# Antibody Fv variants against an HTH merR-type domain-containing protein

The target was an HTH merR-type domain-containing protein from Actinomycetes.

Target sequence: MRIGELAQATGTSTRALRHYEQSGLLTSRREANGYRTYDPERSVVRVRNIRQLLDVGLTLEDVQDFAPCLDGDVLAAVPSESKLRIARDRLSVLNARIAAQTEARDRLARALEEAEAAGGAA

Starting Fv, numbered sequentially along each chain: VH: QVQLQQPGAELVKPGASVKLSCKASGYTFTNQFMNWVKQRPGQGLEWIGNIFPYNGTINYNERFKSKATLTVDTSSSTAYMQLSSLTSDDSAVYYCARRENGTEPLYYWGQGTLVTVSA VL: EIVMTQAAPSVPVTPGESVSISCRSSKSHLEDPEAYFLYWFLQRPGQSPQLLIYREILRASGVPDRFSGSGSGTAFTLRISRVEAEDVGVYYCLQSYASLLTFGAGTKLELK

Predicted starting complex, target first:
């Protein structure tokens, strides 16, 4: 199947699938006409597993450690201490980003209030 | 304990080729990208490319695509970079670097190989 | 293609002062948060680069807490409080985007 068909079959985008391929998590075969094709059964399983790991908070760099496991049931195993540490690190980054966005929103809200008060006086 | 061993120096003539090695130990070689980085004397770092030994995935910086060729020998846990058609612009230190297990990217660096292109 | 810009080629500092080093990306890391990461490295004279900060804000093992990373989107900052003589060197930001890497040009930290 071609990249567009794989994206549709897995509910992903072609941009995401190219990122998976660059990250060594997904492979294709070059056809004689130069197009890339993907094994339909194997590639759907691998993309689904990659998405599951990303959905639990891992990054593509983290998922590279699971590359040998992506053809099977990647979430069946009990989480190791290293997997828990990865999740904690990711949570710390997310919390910092939320705090920064909250601060930016609050600054915008104050600036808007000030501008509306000044404009109202005119 | 992860170690990346590189030869200290290579002296080569213009127009020749050189093959640089990076021997890895202390981890499962196939599960980590190996990255290559160039640094000319007194200048900044440039990423050349990387290779994933697990399945042979290779990414190149477009600037180096016609200059560098990345390979691996999994039986000896060694990554290689061949530089072709050498000029004085290729005189630099070349590092290999890889991710720490878990979360810390590019934590392990080789000591670098100084390539000198001289007539 | 992503371009990483460190506008200041050097920053002079007096020991004990705090300093900030800036890095700007041509692409917002918020567009692809699972694939885009920003790192900071220090290269001391004659040494290999040393990882300082990864994933924008996390300190690498063995890095003192006077180093901190901040920023999001396209603008990132490395802050060094109470600069010491051992902090002299060149600081690089690095972007990783789906395993493709791009370094900034570097900012040299110099003692006055």
């Amino acid at each position: 199947m071609r990249i567009g068909e794989l994206a549709q079959a897995t509910g992903t985008s072609t941009r995401a699938l190219r990122h998976y391929e660059q990250s060594g998590l997904l492979t294709s075969r070059r056809e004689a006409n130069g197009y890339r094709t993907y094994d339909p059964e194997r590639s759907v399983v691998r993309v689904r597993n990659i998405r599951q790991l990303l959905d639990v908070g891992l990054t593509l760099e983290d998922v590279q450690d699971f590359a040998p496991c992506l053809d099977g049931d990647v979430l069946a195993a009990v989480p190791s201490e290293s997997k828990l540490r990865i999740a904690r690190d990711r949570l710390s980054v997310l919390n910092a980003r939320i705090a920064a966005q909250t601060e930016a929103r609050d600054r915008l809200a104050r600036a808007l209030e000030e501008a509306e008060a000044a404009g109202g006086a005119a | 304990q992860v170690q990346l061993q590189q030869p200290g120096a290579e002296l080569v003539k213009p127009g020749a080729s050189v093959k640089l090695s990076c021997k890895a130990s202390g981890y499962t070689f196939t599960n980590q990208f190996m990255n290559w980085v160039k640094q000319r004397p007194g200048q900044g770092l440039e990423w050349i490319g990387n290779i994933f030994p697990y399945n042979g995935t290779i990414n190149y910086n477009e600037r180096f695509k016609s200059k560098a060729t990345l390979t691996v020998d999994t039986s000896s846990s060694t990554a290689y970079m061949q530089l072709s058609s050498l000029t004085s612009d290729d005189s630099a230190v070349y590092y290999c670097a890889r991710r720490e297990n878990g979360t810390e990217p590019l934590y392990y660096w080789g000591q670098g190989t100084l390539v000198t292109v001289s007539a | 293609e992503i371009v990483m810009t460190q506008a200041a080629p050097s920053v002079p500092v007096t020991p004990g002062e705090s300093v900030s080093i800036s890095c700007r990306s041509s692409k917002s890391h918020l567009e692809d948060p699972e694939a885009y990461f920003l790192y900071w490295f220090l290269q001391r004279p004659g040494q290999s680069p040393q990882l300082l900060i990864y994933r924008e804000i996390l300190r690498a093992s063995g890095v003192p807490d006077r180093f901190s990373g901040s920023g999001s989107g396209t603008a990132f900052t490395l802050r060094i409080s109470r600069v010491e003589a051992e902090d002299v060197g060149v600081y690089y930001c690095l972007q990783s985007y789906a395993s493709l890497l791009t370094f900034g040009a570097g900012t040299k930290l110099e003692l006055k």

All structures and binding outcomes here were computed, and none was checked by experiment.

## Heavy-chain Phe52Tyr and light-chain Ala98Tyr

The Phe52Tyr and Ala98Tyr mutations together compromised predicted affinity. In CDR-H2, Tyr52 packed against target Gly24 and Ala67, as phenylalanine had. In CDR-L3, Tyr98 kept alanine's contact with target His19 and backbone hydrogen bond to Gln22, and also reached Leu60. However, heavy-chain Arg99 lost its salt bridge to target Asp62, and heavy-chain Thr103 its hydrogen bond to Asp89. These losses may have outweighed the added packing.

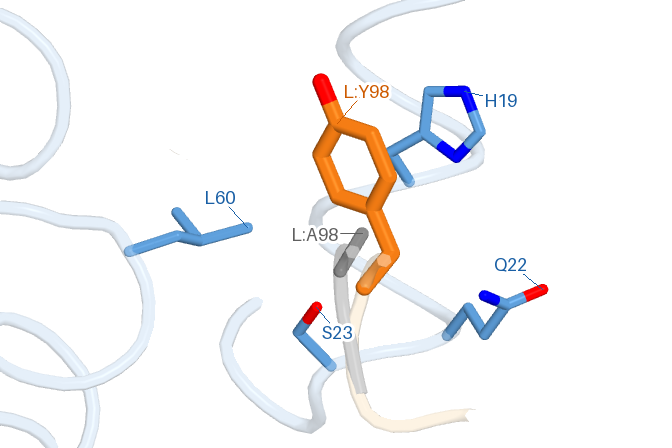
Light-chain Ala98Tyr beside target His19, Gln22, Ser23 and Leu60, with the old side chain gray, the new one orange and target residues blue. Dashes in these pictures mark polar contacts in a single prediction; the text goes by what most predictions agree on, which may be fewer bonds.

## Light-chain Ser96Lys and Leu100Tyr

It would seem from the model that Ser96Lys with Leu100Tyr left affinity lower. Within CDR-L3, Lys96 replaced serine's hydrogen bond to target Glu61 with a salt bridge, while Tyr100 only grazed target Gln22, against which leucine had packed. Heavy-chain Arg99 again lost target Asp62. The charges were complementary, but the two larger side chains possibly fitted less well.

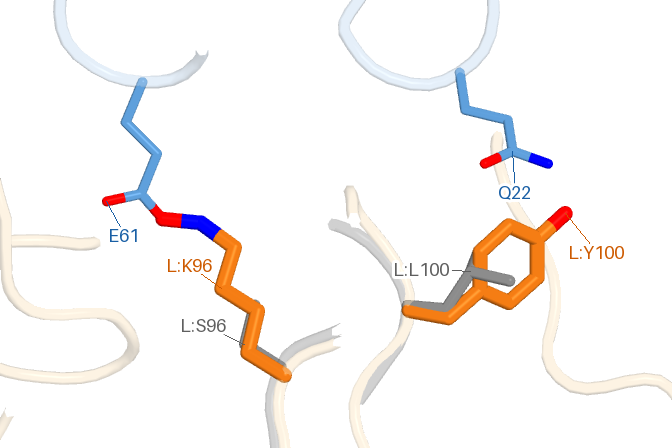
Light-chain Ser96Lys and Leu100Tyr near target Gln22 and Glu61, with the old binder laid onto the new pose.

## Heavy-chain Asn101Trp and light-chain Ala98Tyr

As a result of Asn101Trp and Ala98Tyr, predicted affinity decreased. In CDR-H3, Asn101 had only brushed target Arg85, whereas tryptophan lay against Ser82 and Ile86. Light-chain Tyr98 again reached target Leu60, but the heavy chain gave up the same bonds to target Asp62 and Asp89. Both Tyr98 variants had fared worse, suggesting the ring was too bulky, although it was never tested alone.

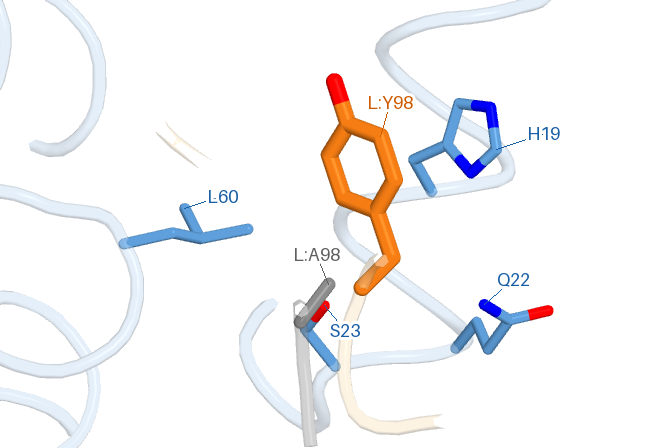
Light-chain Ala98Tyr with target His19, Gln22, Ser23 and Leu60.

## Heavy-chain Glu100Gln and light-chain His29Leu and Ala98Val

In the Glu100Gln, His29Leu and Ala98Val variant, the binder's modelled hold on the target was stronger. Light-chain Val98 retained alanine's contacts and added packing against target Gln22, so a small branched group seemed to suit this helix surface. Heavy-chain Gln100 skimmed target Arg85, where glutamate had made no steady contact. Light-chain Leu29, in CDR-L1, gave up histidine's hydrogen bond to target Arg97. No single mutation could be credited, and all three entered the parent sequence.

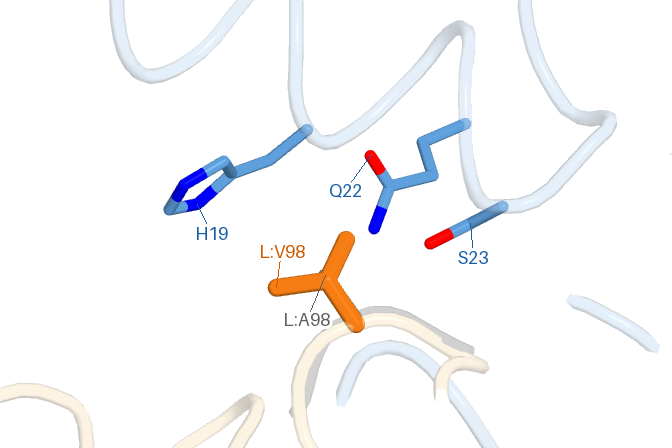
Light-chain Ala98Val with target His19, Gln22 and Ser23.

## Heavy-chain Thr57Lys and light-chain Arg55Tyr

With Thr57Lys and Arg55Tyr in place, the target was predicted to be engaged about as well as by the parent sequence. In CDR-H2, Lys57 kept threonine's packing on target Gly24 and added Gln22. In CDR-L2, Arg55 had hydrogen-bonded to target Thr59 and formed salt bridges with Glu61 and Asp62; tyrosine instead hydrogen-bonded to Asp62 and packed against Val93. New packing perhaps offset the lost charge pairs. Neither mutation was kept.

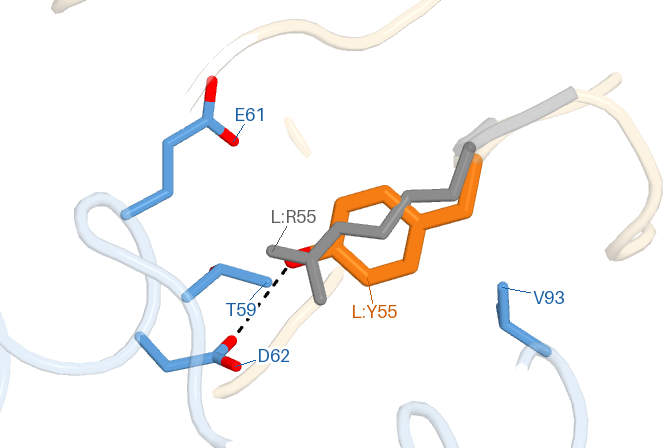
Light-chain Arg55Tyr among target Thr59, Glu61, Asp62 and Val93.

## Heavy-chain Gln32Asn and light-chain Phe37Glu

The Gln32Asn and Phe37Glu mutations boosted predicted affinity. In CDR-H1, the shorter Asn32 lost glutamine's hydrogen bond to target Asp65. In CDR-L1, Glu37 preserved phenylalanine's packing against target Thr59 and Glu61, adding a hydrogen bond to Thr59 and a salt bridge to Arg90. Light-chain Arg55 exchanged target Thr59 and Glu61 for a salt bridge with Asp89. This network plausibly outweighed the repulsion between Glu37 and target Glu61 and Asp62, though neither mutation was isolated. Both joined the parent sequence.

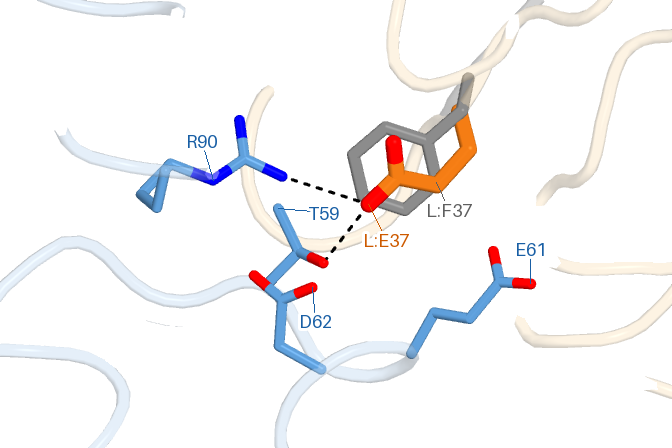
Light-chain Phe37Glu among target Thr59, Glu61, Asp62 and Arg90.

## Heavy-chain Asn59Leu and light-chain Glu37Tyr

It would seem that Asn59Leu with Glu37Tyr left predicted affinity far lower, and the complex could not be modelled reliably. Leucine could not replace the hydrogen bond from Asn59, in CDR-H2, to the backbone of target Gln22. Tyrosine removed the charge paired with target Arg90. Since phenylalanine had earlier been accommodated at light-chain position 37, an aromatic ring alone was an incomplete explanation.

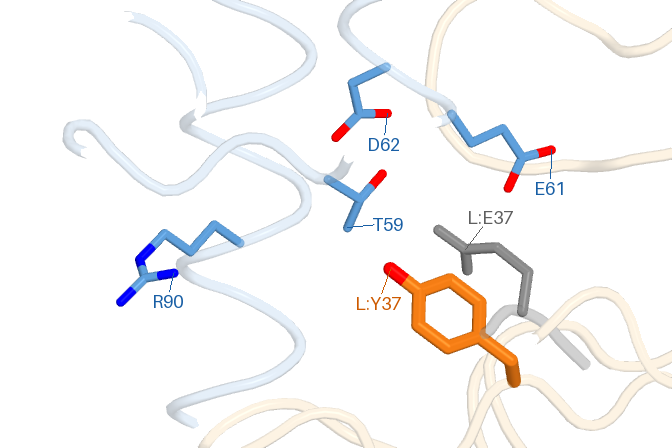
Light-chain Glu37Tyr with target Thr59, Glu61, Asp62 and Arg90.

## Light-chain Leu58Gly

As a result of Leu58Gly, computed affinity decreased sharply. This CDR-L2 leucine had packed against target Asp89 and Val93, whereas glycine made no steady contact. Nearby light-chain Tyr54 also stopped packing against target Asp89. The leucine probably supplied important hydrophobic cover for this helix, and glycine may also have loosened the loop.

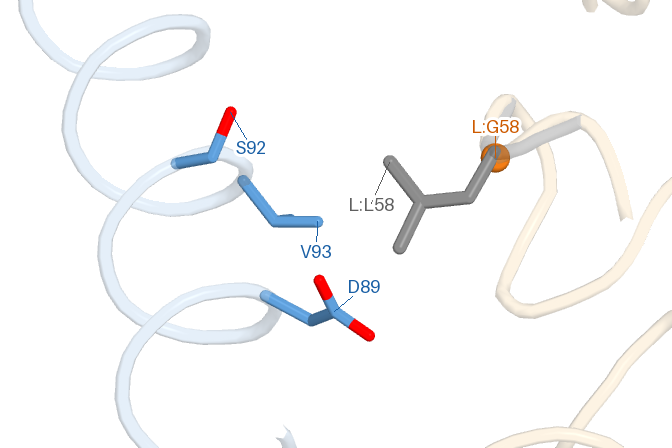
Light-chain Leu58Gly facing target Asp89, Ser92 and Val93.

## Heavy-chain Tyr54Phe and light-chain Leu29Ile

In the Tyr54Phe and Leu29Ile variant, the predicted hold on the target was essentially unchanged. In CDR-H2, Phe54 kept tyrosine's contact with target Pro68 and added Ala67, suggesting that this nonpolar patch did not need the hydroxyl. Neither residue at light-chain position 29 touched the target steadily. The parent sequence was retained.

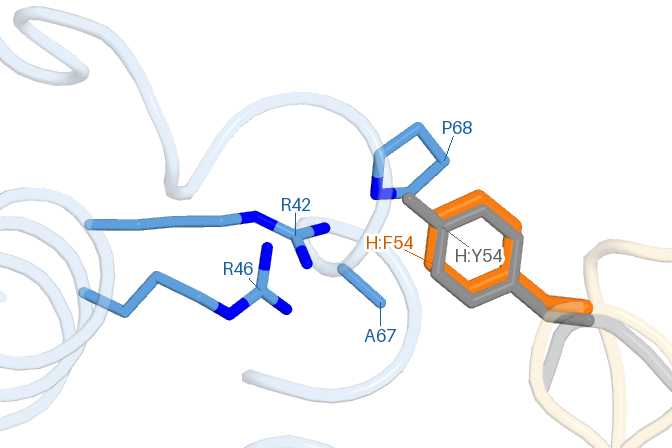
Heavy-chain Tyr54Phe near target Arg42, Arg46, Ala67 and Pro68.

## Light-chain Tyr97Phe

With Tyr97Phe in place, the modelled target was engaged about as well as by the parent sequence. Removing this CDR-L3 hydroxyl eliminated a hydrogen bond to target Arg15, leaving only glancing contacts with Arg15, His19 and Gln22. That bond apparently contributed little. The mutation was not adopted.

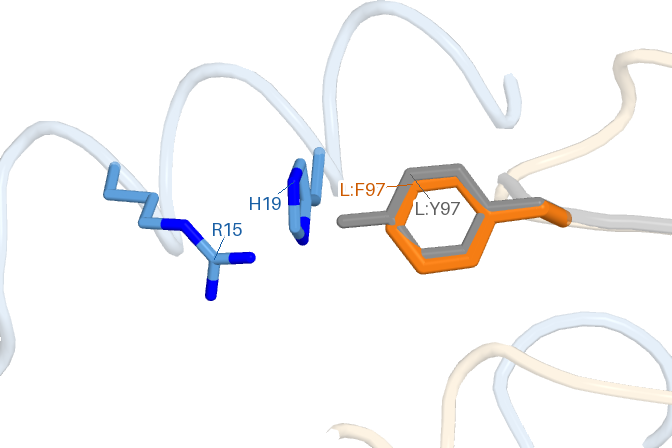
Light-chain Tyr97Phe beside target Arg15 and His19.

## Heavy-chain Gly102Ser and Thr103Glu

The Gly102Ser and Thr103Glu mutations spared predicted affinity. In CDR-H3, Ser102 kept glycine's backbone hydrogen bond to target Asp65 and added packing against Ser82 and Ile86. Glu103 lost threonine's packing against target Arg85 and Asp89, and formed no salt bridge with the arginine. The gains and losses may have cancelled, and neither mutation was carried forward.

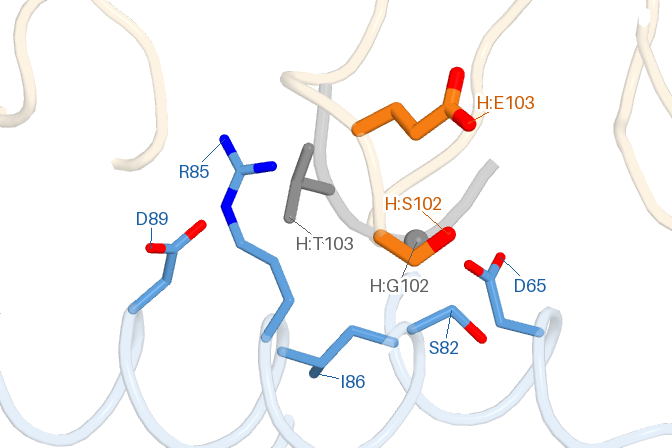
Heavy-chain Gly102Ser and Thr103Glu with target Asp65, Ser82, Arg85, Ile86 and Asp89.

## Heavy-chain Asn31Gln and Gly102Leu and light-chain Tyr54Asp

It would seem that Asn31Gln, Gly102Leu and Tyr54Asp left predicted affinity much lower, with no dependable binding geometry. Heavy-chain Asn31 had been marginal, brushing target Gln64 and Pro68. Leu102 may have crowded a site near target Asp65 that had accepted glycine and serine. Light-chain framework Tyr54 had packed against and hydrogen-bonded to target Asp89, which aspartate would be expected to repel. The individual effects could not be separated.

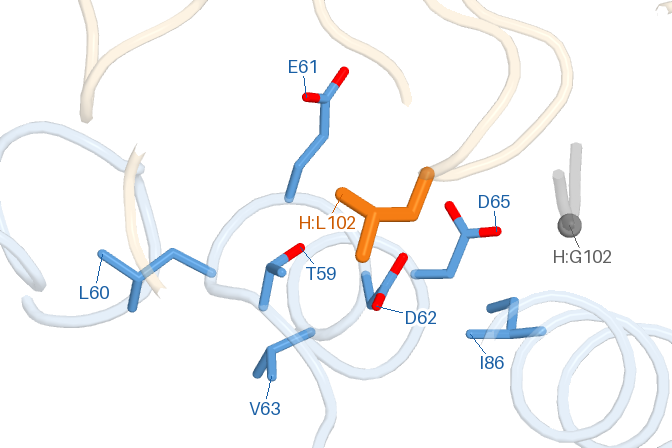
Heavy-chain Gly102Leu, laid onto the earlier design's pose, near target Glu61, Asp62, Asp65 and Ile86.

## Light-chain Asp32Val

As a result of Asp32Val, predicted affinity held roughly steady. Valine removed a CDR-L1 salt bridge to target Arg15, but the unfavorable approach of light-chain Lys27 to that arginine also disappeared, perhaps compensating. The parent sequence kept aspartate.

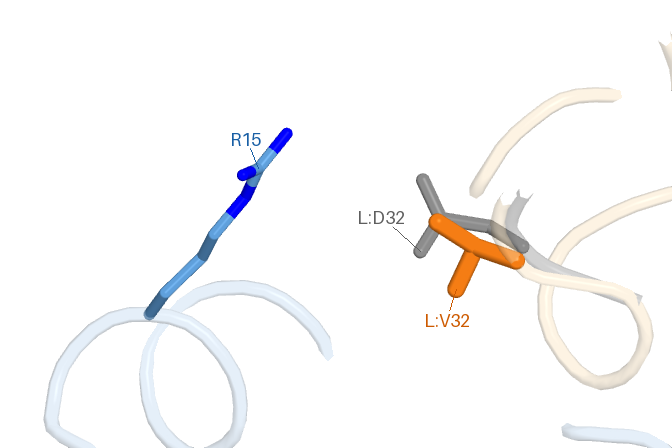
Light-chain Asp32Val beside target Arg15.

## Light-chain Tyr39Ser and Leu58Pro

In the Tyr39Ser and Leu58Pro variant, the computed hold on the target was far weaker, and no trustworthy complex emerged. Serine was probably too short to reproduce the hydrogen bond from Tyr39, in CDR-L1, to target Glu61. Proline replaced the leucine covering target Asp89 and Val93 and constrained the backbone. The result agreed with Leu58Gly, although either mutation could have contributed.

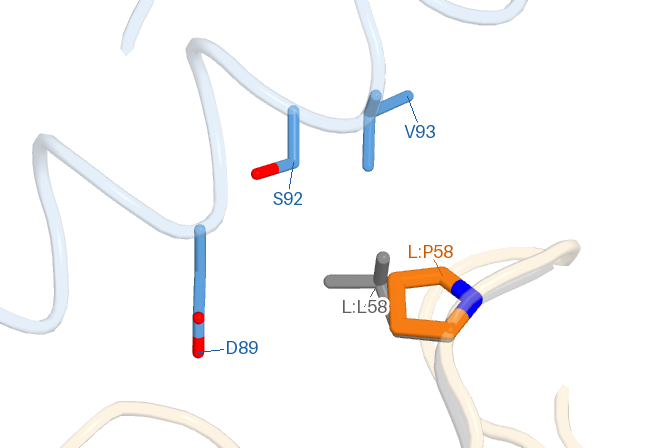
Light-chain Leu58Pro, laid onto the earlier design's pose, facing target Asp89, Ser92 and Val93.

## Heavy-chain Phe52Trp and Asn101Tyr and light-chain Tyr97Leu

With Phe52Trp, Asn101Tyr and Tyr97Leu in place, the target was predicted to be engaged far worse than by the parent sequence. Heavy-chain Trp52 extended its packing from target Gly24 and Ala67 to Leu25 and Gln64. Heavy-chain Tyr101 turned asparagine's glancing contacts into hydrogen bonds with target Lys83 and the Asp65 backbone. Light-chain Leu97 lost the bond to target Arg15, which Tyr97Phe had shown to be dispensable. Heavy-chain Phe33 and Asn55 lost packing against target Ser23 and Thr27, respectively, but the contacts did not explain so large a decline.

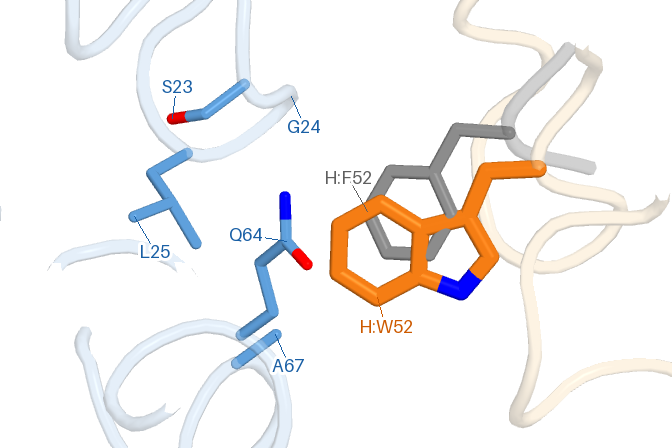
Heavy-chain Phe52Trp among target Ser23, Gly24, Leu25, Gln64 and Ala67.

## Heavy-chain Leu106Phe

The Leu106Phe mutation boosted predicted affinity. Neither residue at this CDR-H3 position made steady target contact, so the effect was presumably indirect, perhaps through loop shape. Heavy-chain Arg99 traded a hydrogen bond to the target Glu61 backbone for one to Gln64. Heavy-chain Asn101 gained packing against target Glu61, and heavy-chain Tyr54 against Ala67, while the contacts with target Ser23 and Thr27 were lost. The mutation entered the parent sequence.

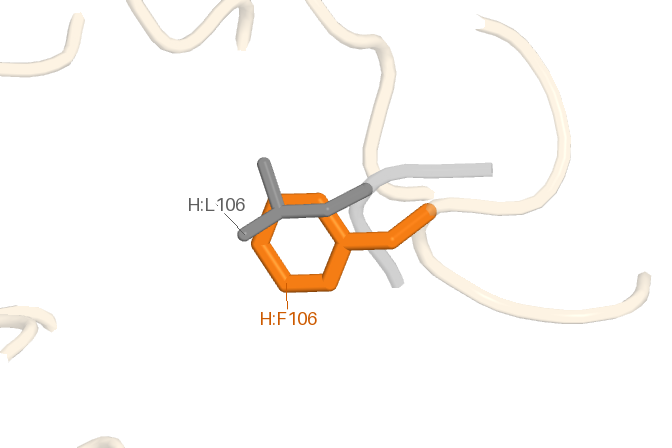
Heavy-chain Leu106Phe, with no target residue close enough to be drawn.

## What the predictions favored

The best design carried heavy-chain Gln32Asn, Glu100Gln and Leu106Phe with light-chain His29Leu, Phe37Glu and Ala98Val. Its interface was confidently modelled, and its predicted binding was far better than that of the starting Fv.

Final sequence: VH: QVQLQQPGAELVKPGASVKLSCKASGYTFTNNFMNWVKQRPGQGLEWIGNIFPYNGTINYNERFKSKATLTVDTSSSTAYMQLSSLTSDDSAVYYCARRQNGTEPFYYWGQGTLVTVSA VL: EIVMTQAAPSVPVTPGESVSISCRSSKSLLEDPEAYELYWFLQRPGQSPQLLIYREILRASGVPDRFSGSGSGTAFTLRISRVEAEDVGVYYCLQSYVSLLTFGAGTKLELK

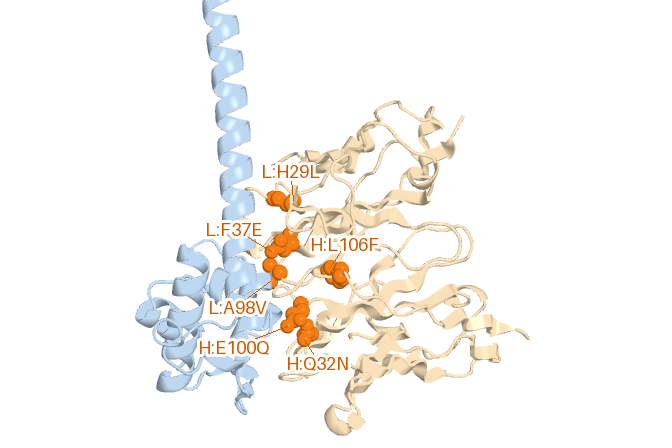
The final complex, with the target pale blue, the binder pale orange and side chains that differ from the start as orange spheres.

The predictions favored polar partners for the target's acidic Glu61, Asp62 and Asp65, supplied by heavy-chain Arg99, Asn101 and the Gly102 backbone, and by light-chain Tyr39, Arg55 and Ser96. Light-chain Glu37 linked target Thr59 and Arg90. Along target Asp89 and Val93, the clearest preference was for hydrophobic light-chain Leu58, accompanied by hydrogen-bonding light-chain Tyr54.

Around target His19 to Gly24, the favored residues were a compact valine at light-chain 98, phenylalanine at heavy-chain 52 and a hydrogen-bond donor at heavy-chain 59. Behind the interface, phenylalanine was preferred to leucine at heavy-chain 106. The bonds to target Arg15 were individually expendable.

The predictions argued against glycine at light-chain 58. Less certainly, because these mutations came in combinations, they disfavored proline there, aspartate at light-chain 54, larger rings at heavy-chain 52, and bulky residues at heavy-chain 101 and 102 or light-chain 98, even where these added contacts.